# Shaping an antibody against an AsnC family protein

Our starting design is an antibody Fv directed at an AsnC family protein from Pelagicoccus mobilis.

Target sequence: MAMKPQDIVVALKLLLVGEKGGSYAVLASELGMSASEVHAAVKRLREGRLVPAEGMRVARQPFRNFLVSGVAHVFPAKEGAPARGIATAWGAPVLKGQFGGNSQDVPVWPDGDGNSRGPSVEPLYRSVPVAARMDPELYDCLALVDTVRLGRARERKVAIEKLDERILSNG

Starting design: VH: EVQLVQSGAEVKKPGSSVKVSCKASGYSFTDSFFHWVRQAPGQSLEWIGYIDPSDGDTDYNQKFKNRATLTVDNPTNTAYMELSSLRSEDTAFYYCVNEEDINYYWGQGTLVTVSS VL: DIQLTQSPSTLSASVGDRVTITCRASESISVNGKNVITWFQQKPGKAPKLLMYALNILGSGVPSRFSGSGSGTEFTLTISSLQPDDFATYYCQQLVSLPFSFGQGTKVEVK

Folding the sequences together gives this model.
Amino acid sequence: MAMKPQDIVVALKLLLVGEKGGSYAVLASELGMSASEVHAAVKRLREGRLVPAEGMRVARQPFRNFLVSGVAHVFPAKEGAPARGIATAWGAPVLKGQFGGNSQDVPVWPDGDGNSRGPSVEPLYRSVPVAARMDPELYDCLALVDTVRLGRARERKVAIEKLDERILSNG
Amino acid sequence: EVQLVQSGAEVKKPGSSVKVSCKASGYSFTDSFFHWVRQAPGQSLEWIGYIDPSDGDTDYNQKFKNRATLTVDNPTNTAYMELSSLRSEDTAFYYCVNEEDINYYWGQGTLVTVSS
Amino acid sequence: DIQLTQSPSTLSASVGDRVTITCRASESISVNGKNVITWFQQKPGKAPKLLMYALNILGSGVPSRFSGSGSGTEFTLTISSLQPDDFATYYCQQLVSLPFSFGQGTKVEVK
Repeated sequence: MAMKPQDIVVALKLLLVGEKGGSYAVLASELGMSASEVHAAVKRLREGRLVPAEGMRVARQPFRNFLVSGVAHVFPAKEGAPARGIATAWGAPVLKGQFGGNSQDVPVWPDGDGNSRGPSVEPLYRSVPVAARMDPELYDCLALVDTVRLGRARERKVAIEKLDERILSNG
Repeated sequence: EVQLVQSGAEVKKPGSSVKVSCKASGYSFTDSFFHWVRQAPGQSLEWIGYIDPSDGDTDYNQKFKNRATLTVDNPTNTAYMELSSLRSEDTAFYYCVNEEDINYYWGQGTLVTVSS
Repeated sequence: DIQLTQSPSTLSASVGDRVTITCRASESISVNGKNVITWFQQKPGKAPKLLMYALNILGSGVPSRFSGSGSGTEFTLTISSLQPDDFATYYCQQLVSLPFSFGQGTKVEVK
């Protein structure tokens, strides 16, 4: 079994909801995914040892190691034509102002209701724009992961520091 | 518009097997999960399992794990449920159910009658 | 396994009546303060149709006379003013854990 990109989205959400985890139905509603997709994602995460055999608690250090060292190689970011959408990576609020430049040309997840414009980036899953809109903390994490997937040394370093704050904290 | 059209009614003897088909149209076949649910006459709905057409991943209600087999044929946009070692209590309407995000679309049902 | 028990099993009502159907779970299906129950409507000879999900969110095309409420282990579906199209059997469903499970159903009949 091979991990899929949406499993990262599910794992990030599980981190944010904490030890109580969530039902497949609640996670699905909050992520814009089917309950079955969430269930299958958790099963893949268990097979990858990022979630224990029982429960839905993310193994924080292994997951951090995968995001920092693996995600850019296994699920590389793909850039496309300029589009309107929701800012990601260094264009997202979590990183705004960190690297200079202006906000007129930032990476975006394509979305007709978005307020930003720039190079399109394929999200980890089709529901990411919806999920990010519903959960600002998830949005921050997804944008940081995209920065690891797209960024150069400086952007990656800052993104990793902010991911560590979120993933390796007790709670 | 998502449409699910199931194969016709079947009469089977105990100990035999049945394979019910569910042909999908109106969306991308690999974008959603297929569930199978049955309903014995006058009884409640009972979940059999799901299949992800994108990679063939399945999960089953433990009650059916050793008798039910869920498969898909992506070129024909068709999901299948096979139930083996049939018993009289397997007489039921069998429904395929397409789960696309938070939406549910049901086939028309297939009556399987198991009698000696 | 989470078992869902509906009451009543059968309910006789007239057009215009307020109808309430109860679904009780064998264990709490509130998760992180959120109550998750799904309701289906089934007419004779037809497949079930999604009515309501996530406790109180209406399915596509479902009229506003349907509403849902509840928490923990007890949930209700209410039809504020029964219409001729509403005579059917109603099922609750949980997606908290496998196996996904349904209530036994509540048949709403013409009085």

Numbering runs sequentially along each chain. Every structure and binding outcome here is computed, not measured.

The heavy chain covers the target helix around S36 and H39, with aspartates reaching target K4, K43 and R126. The light chain lies along target G21 to E30 and also meets A35 and H39. Each step is compared with the working design, the best so far.

## Heavy-chain F33->L

Heavy-chain F33 rests against target S36, E37 and A40. Does F33->L reduce predicted affinity?

Yes, sharply, and we keep phenylalanine. No reliable pose emerges, so we can only infer that this helix face prefers a broad, flat ring.

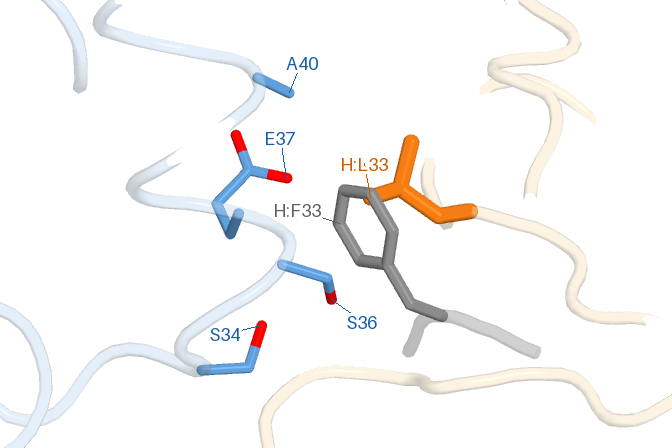
Heavy-chain F33->L near target S36, E37 and A40, with the old side chain gray, the new orange and the target blue. Only one of the repeated predictions is pictured each time, with dashes for its possible hydrogen bonds; a bond that most other predictions lack is treated as absent in the text.

## Heavy-chain Y50->F and D59->S

Heavy-chain Y50 touches target S36 and hydrogen-bonds to H39; D59 touches H39 and pairs with K43. How do Y50->F and D59->S affect recognition?

Predicted recognition suffers, and both are dropped. The pose is uncertain; losing the hydroxyl, the charge or both could be responsible.

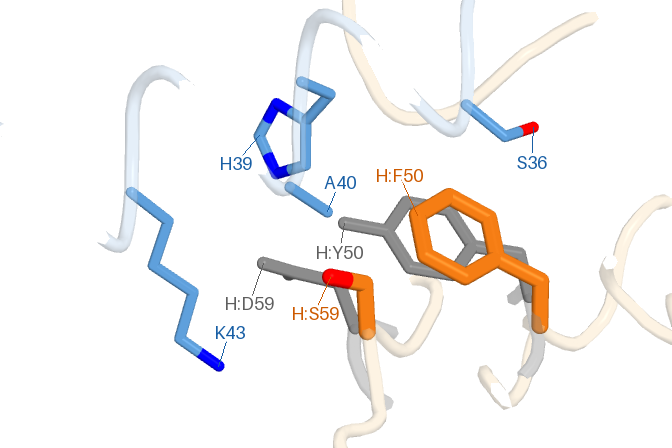
Heavy-chain Y50->F and D59->S near target S36, H39 and K43.

## Light-chain V96->E

Light-chain V96 sits against target S23. Does V96->E make the binder stickier?

Yes, in the prediction, and it enters the working design. Glutamate keeps the contact and adds a hydrogen bond to S23, which valine's side chain cannot offer. That apparently outweighs heavy-chain Y50 losing its packing against target H39.

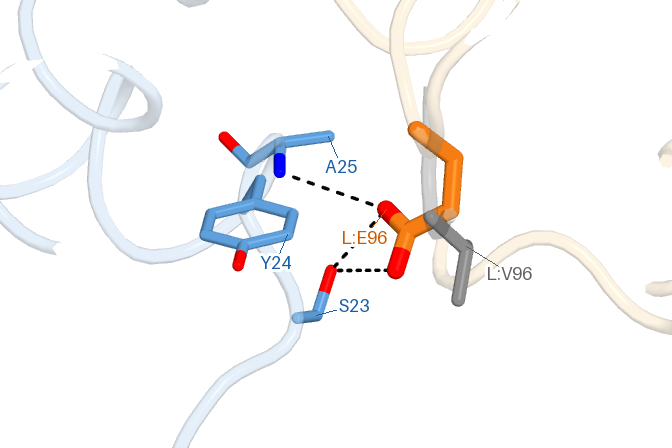
Light-chain V96->E beside target S23, Y24 and A25.

## Heavy-chain Y104->F and light-chain V31->S

Neither residue now holds a stable target contact. True or false: with heavy-chain Y104->F and light-chain V31->S, the design binds less well?

False; predicted binding improves, and both are kept. F104 still makes no lasting contact, while S31 hydrogen-bonds to the backbone of target G21 and S23. Serine may suit this exposed loop, but the replacements are not tested separately.

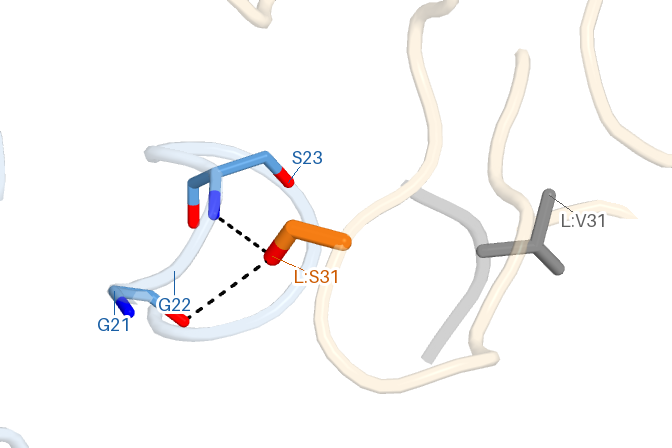
Light-chain V31->S near target G21, G22 and S23, with the old binder overlaid on the new pose.

## Heavy-chain D101->L and light-chain E96->L

Heavy-chain D101 forms a salt bridge with target R126, and light-chain E96 hydrogen-bonds to target S23. Is leucine at both positions bad news for binding?

Yes, the prediction worsens, so neither stays. L101 meets target M33 and L96 touches S23, but both polar interactions vanish. Light-chain V36 also loses target V26. Either replacement could carry the cost.

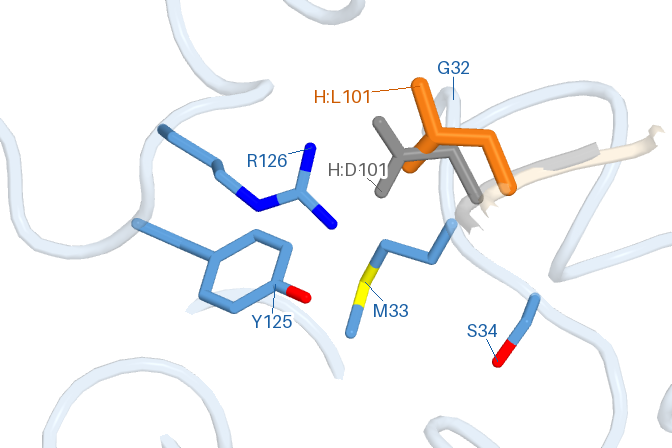
Heavy-chain D101->L near target M33 and R126.

## Heavy-chain D101->F

Heavy-chain D101 again starts paired with target R126. Is D101->F likely to harm binding?

No, it is predicted to help, and we adopt it. The ring lies across target S29, G32 and M33, and heavy-chain E99 gains a hydrogen bond to the target S36 backbone. Covering this patch seems worth more than the salt bridge, since an exposed ion pair must compete with water.

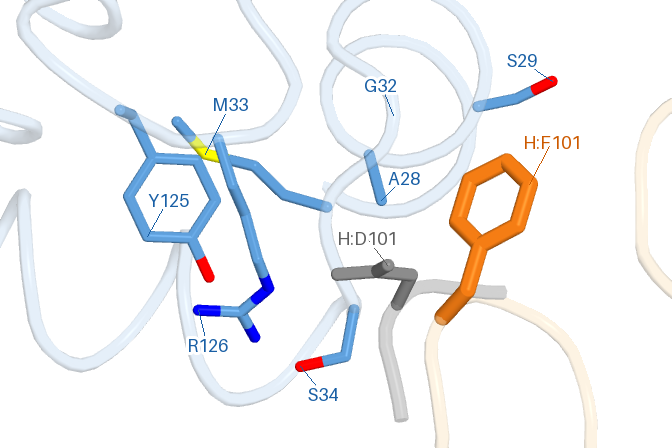
Heavy-chain D101->F among target S29, G32, M33 and R126.

## Heavy-chain D31->Y and F101->Y

Heavy-chain D31 touches target R126 and hydrogen-bonds to it through the backbone; F101 covers target S29, G32 and M33. Do D31->Y and F101->Y reduce affinity?

No, predicted affinity is about level, and the working design stands. Y31 preserves the R126 contacts, and Y101 adds a hydrogen bond to the S29 backbone. Heavy-chain D57 loses its salt bridge to target K43, perhaps offsetting any gain.

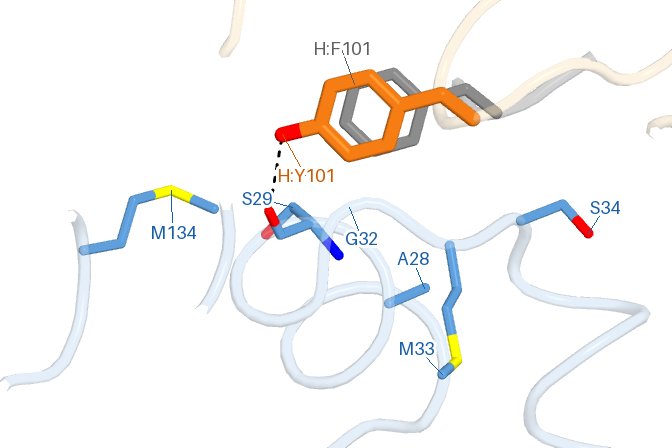
Heavy-chain F101->Y beside target S29, G32 and M33.

## Light-chain A54->M

Light-chain A54 only grazes target A25. What does A54->M do to recognition?

Predicted recognition declines, so alanine remains. Methionine reaches target V26 and S29, and some packing appears elsewhere, but light-chain E96 and heavy-chain E99 lose hydrogen bonds to the backbone of target Y24 and S36, respectively. The extra bulk may shift the binder off these anchors.

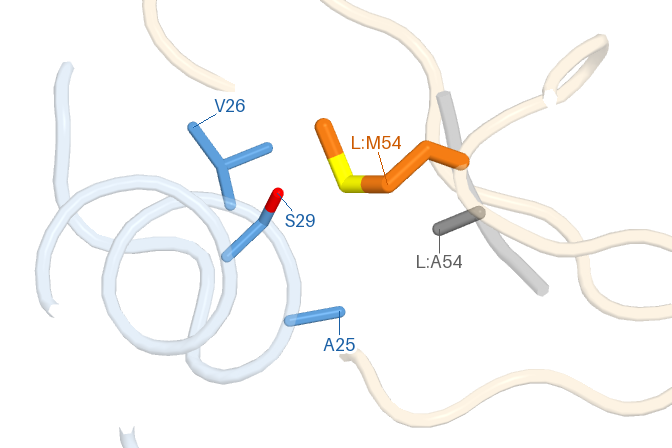
Light-chain A54->M near target A25, V26 and S29.

## Light-chain E96->Y and S97->Y

Light-chain E96 now hydrogen-bonds to target S23 and the backbone of Y24 and A25; S97 brushes target H39. Do E96->Y and S97->Y make the binder stickier?

No, it is predicted to be far less sticky, and both are discarded. Y96 merely touches S23, and Y97 finds no stable partner. Backbone amides at the start of a helix welcome a carboxylate, so losing glutamate is a plausible cause, though Y97 may contribute.

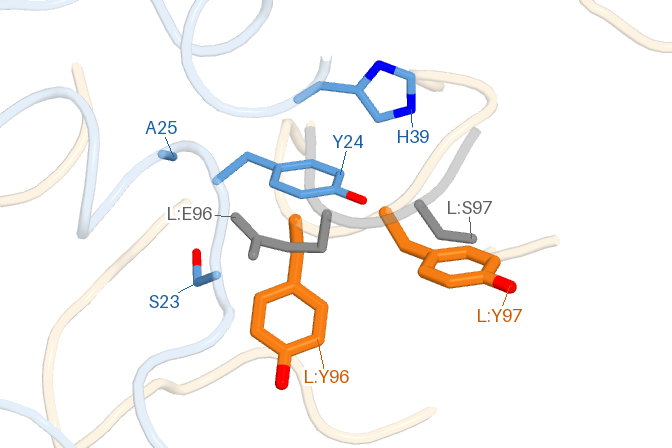
Light-chain E96->Y and S97->Y near target S23, Y24, A25 and H39.

## Heavy-chain F101->S and light-chain F100->L

Heavy-chain F101 covers target S29, G32 and M33, while light-chain F100 leans on target H39. True or false: with F101->S and F100->L, the design binds less well?

True, by a wide predicted margin, and both rings stay. S101 hardly reaches the target, L100 loses H39, and light-chain E96 gives up contacts with target Y24 and A25. The smaller side chains probably leave gaps, although we cannot divide the blame.

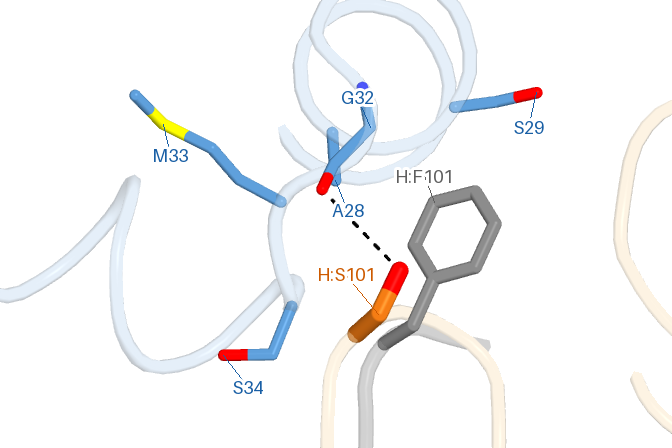
Heavy-chain F101->S near target S29, G32, M33 and S34.

## Heavy-chain F33->P

Heavy-chain F33 still lies against target S36, E37 and A40. Is F33->P bad news for binding?

Yes, predicted binding weakens, and proline is rejected. It only skims target S34, S36 and E37. Contacts with target R126 rearrange, and bonds to K43 and S23 are lost. Like leucine, proline presumably cannot replace the aromatic surface.

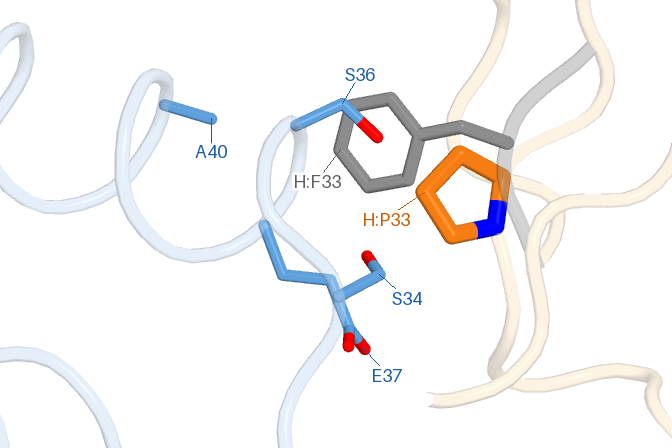
Heavy-chain F33->P near target S34, S36, E37 and A40.

## Light-chain S31->Q

Light-chain S31 by now only brushes target K20 and S23. Is S31->Q likely to be harmful?

No, it is predicted to be neutral, and serine stays. Q31 makes no lasting contact; its neighbours gain some packing while light-chain E96 loses its bond to target S23. Serine's earlier hydrogen bonds appear not to be a fixed anchor.

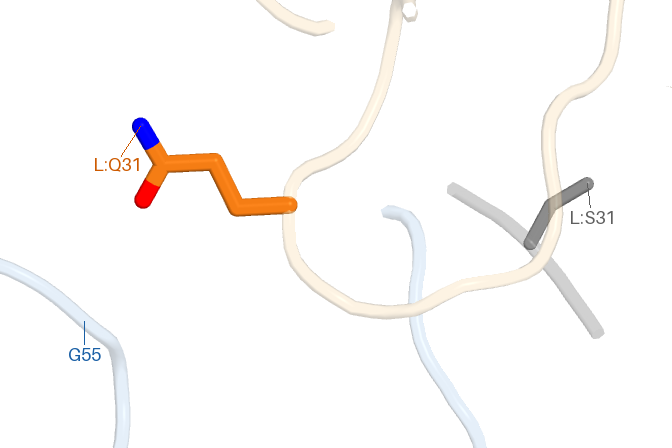
Light-chain S31->Q with target G55, the old binder overlaid on the new pose.

## Light-chain I57->Y

Light-chain I57 has only glancing contact with target S29. Does I57->Y reduce affinity?

No, predicted affinity stays about the same, and we retain isoleucine. Tyrosine also just grazes S29, suggesting that this position is too peripheral for a ring to help.

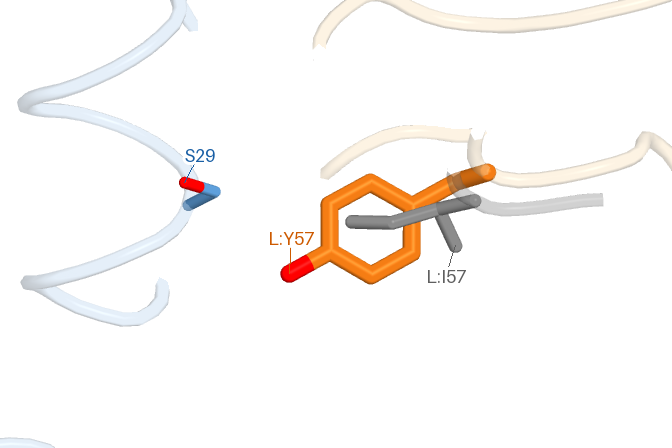
Light-chain I57->Y near target S29.

## Heavy-chain F34->Y and light-chain L55->K

Heavy-chain F34 has no stable target contact, and light-chain L55 touches target V26. How do F34->Y and L55->K affect recognition?

Predicted recognition improves, and both join the working design. Y34 remains out of contact. K55 keeps V26 and forms a salt bridge with target E30, while light-chain L95 gains packing against target A25. Lysine's greasy stem and charged tip suit these neighbours, though an indirect effect of Y34 remains possible.

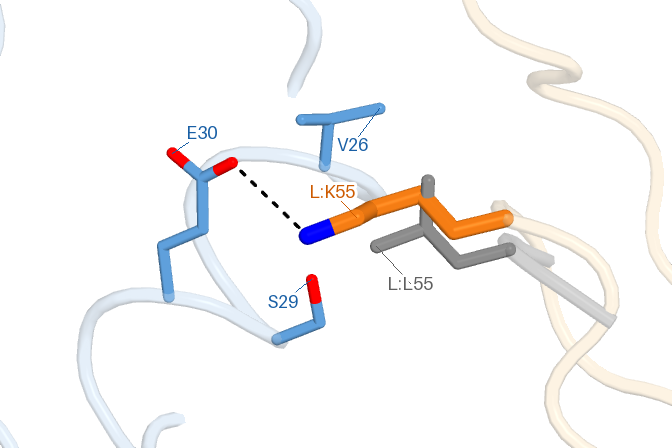
Light-chain L55->K beside target V26, S29 and E30.

## Heavy-chain F101->Y

Heavy-chain F101 continues to cover target S29, G32 and M33. Does F101->Y alone make the binder stickier?

No, it is predicted to be about equally sticky, so phenylalanine stays. Tyrosine covers the same patch and bonds to the S29 backbone, while light-chain L95 loses its packing against target A25. The ring seems to matter more than the hydroxyl.

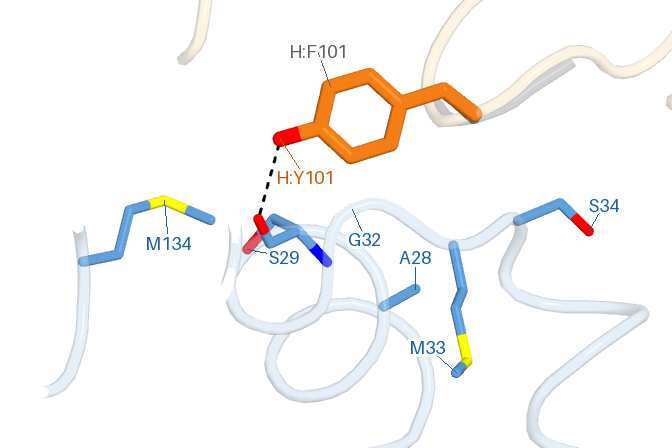
Heavy-chain F101->Y against target S29, G32 and M33.

## Heavy-chain F33->Q and light-chain K55->L

Heavy-chain F33 contacts target S36, E37 and A40; light-chain K55 engages target V26 and E30. True or false: with F33->Q and K55->L, the design binds less well?

True, as modelled, and neither is kept. Q33 hydrogen-bonds to target S34 and touches S36 but abandons E37 and A40. L55 has no stable contact, and bonds to target H39, K43 and K20 disappear elsewhere. Both replacements may contribute.

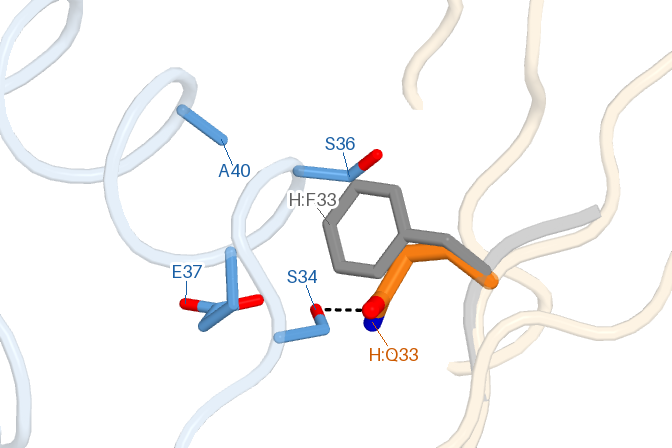
Heavy-chain F33->Q near target S34, S36, E37 and A40.

## Heavy-chain D31->E and T58->W

Heavy-chain D31 now adds a salt bridge to its contacts with target R126, and T58 has a backbone hydrogen bond with target K43. Are D31->E and T58->W bad news for binding?

No, the prediction is neither better nor worse, and the working design stands. E31 reproduces the R126 contacts, while W58 only grazes K43. Either acid seems adequate, and the T58 bond appears dispensable.

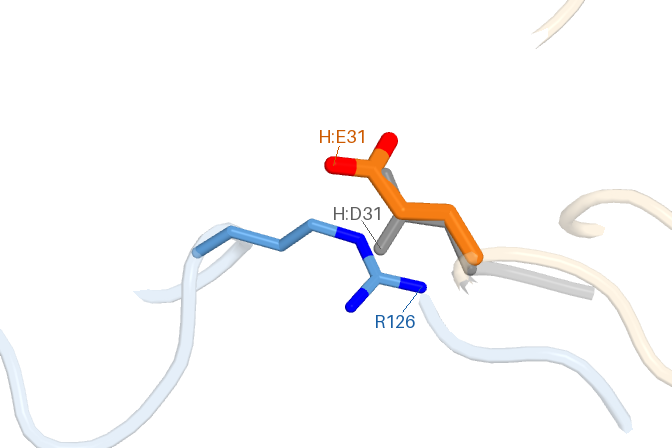
Heavy-chain D31->E beside target R126.

## What this target wants

The best design carries heavy-chain F34->Y, D101->F and Y104->F with light-chain V31->S, L55->K and V96->E. It is predicted to bind far better than the start, with a confidently modelled interface.

Final design: VH: EVQLVQSGAEVKKPGSSVKVSCKASGYSFTDSFYHWVRQAPGQSLEWIGYIDPSDGDTDYNQKFKNRATLTVDNPTNTAYMELSSLRSEDTAFYYCVNEEFINFYWGQGTLVTVSS VL: DIQLTQSPSTLSASVGDRVTITCRASESISSNGKNVITWFQQKPGKAPKLLMYAKNILGSGVPSRFSGSGSGTEFTLTISSLQPDDFATYYCQQLESLPFSFGQGTKVEVK

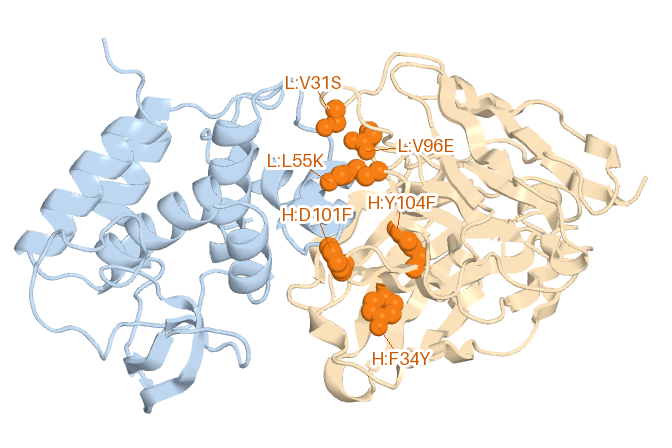
The final complex, with the target pale blue, the binder pale orange and side chains that differ from the start as orange spheres.

The predictions favor aromatic rings at two heavy-chain positions: phenylalanine at 33, against target S36, E37 and A40, and phenylalanine or tyrosine at 101, over target S29, G32 and M33. On the light chain they favor glutamate at 96 for target S23 to A25, a small residue at 54 and, less certainly, lysine at 55 for target V26 and E30.

The modelled interface also rests on heavy-chain H35, Y50 and E99 around target S36 and H39, and on heavy-chain acids facing target K4, K43 and R126, though these are not tested singly. Light-chain 31 and 57 and heavy-chain 31 and 58 tolerate the replacements tried. The predictions argue against removing the key rings, giving up the light-chain 96 carboxylate, stripping heavy-chain Y50 and D59 of their hydroxyl and charge together, or adding bulk that disturbs existing hydrogen bonds.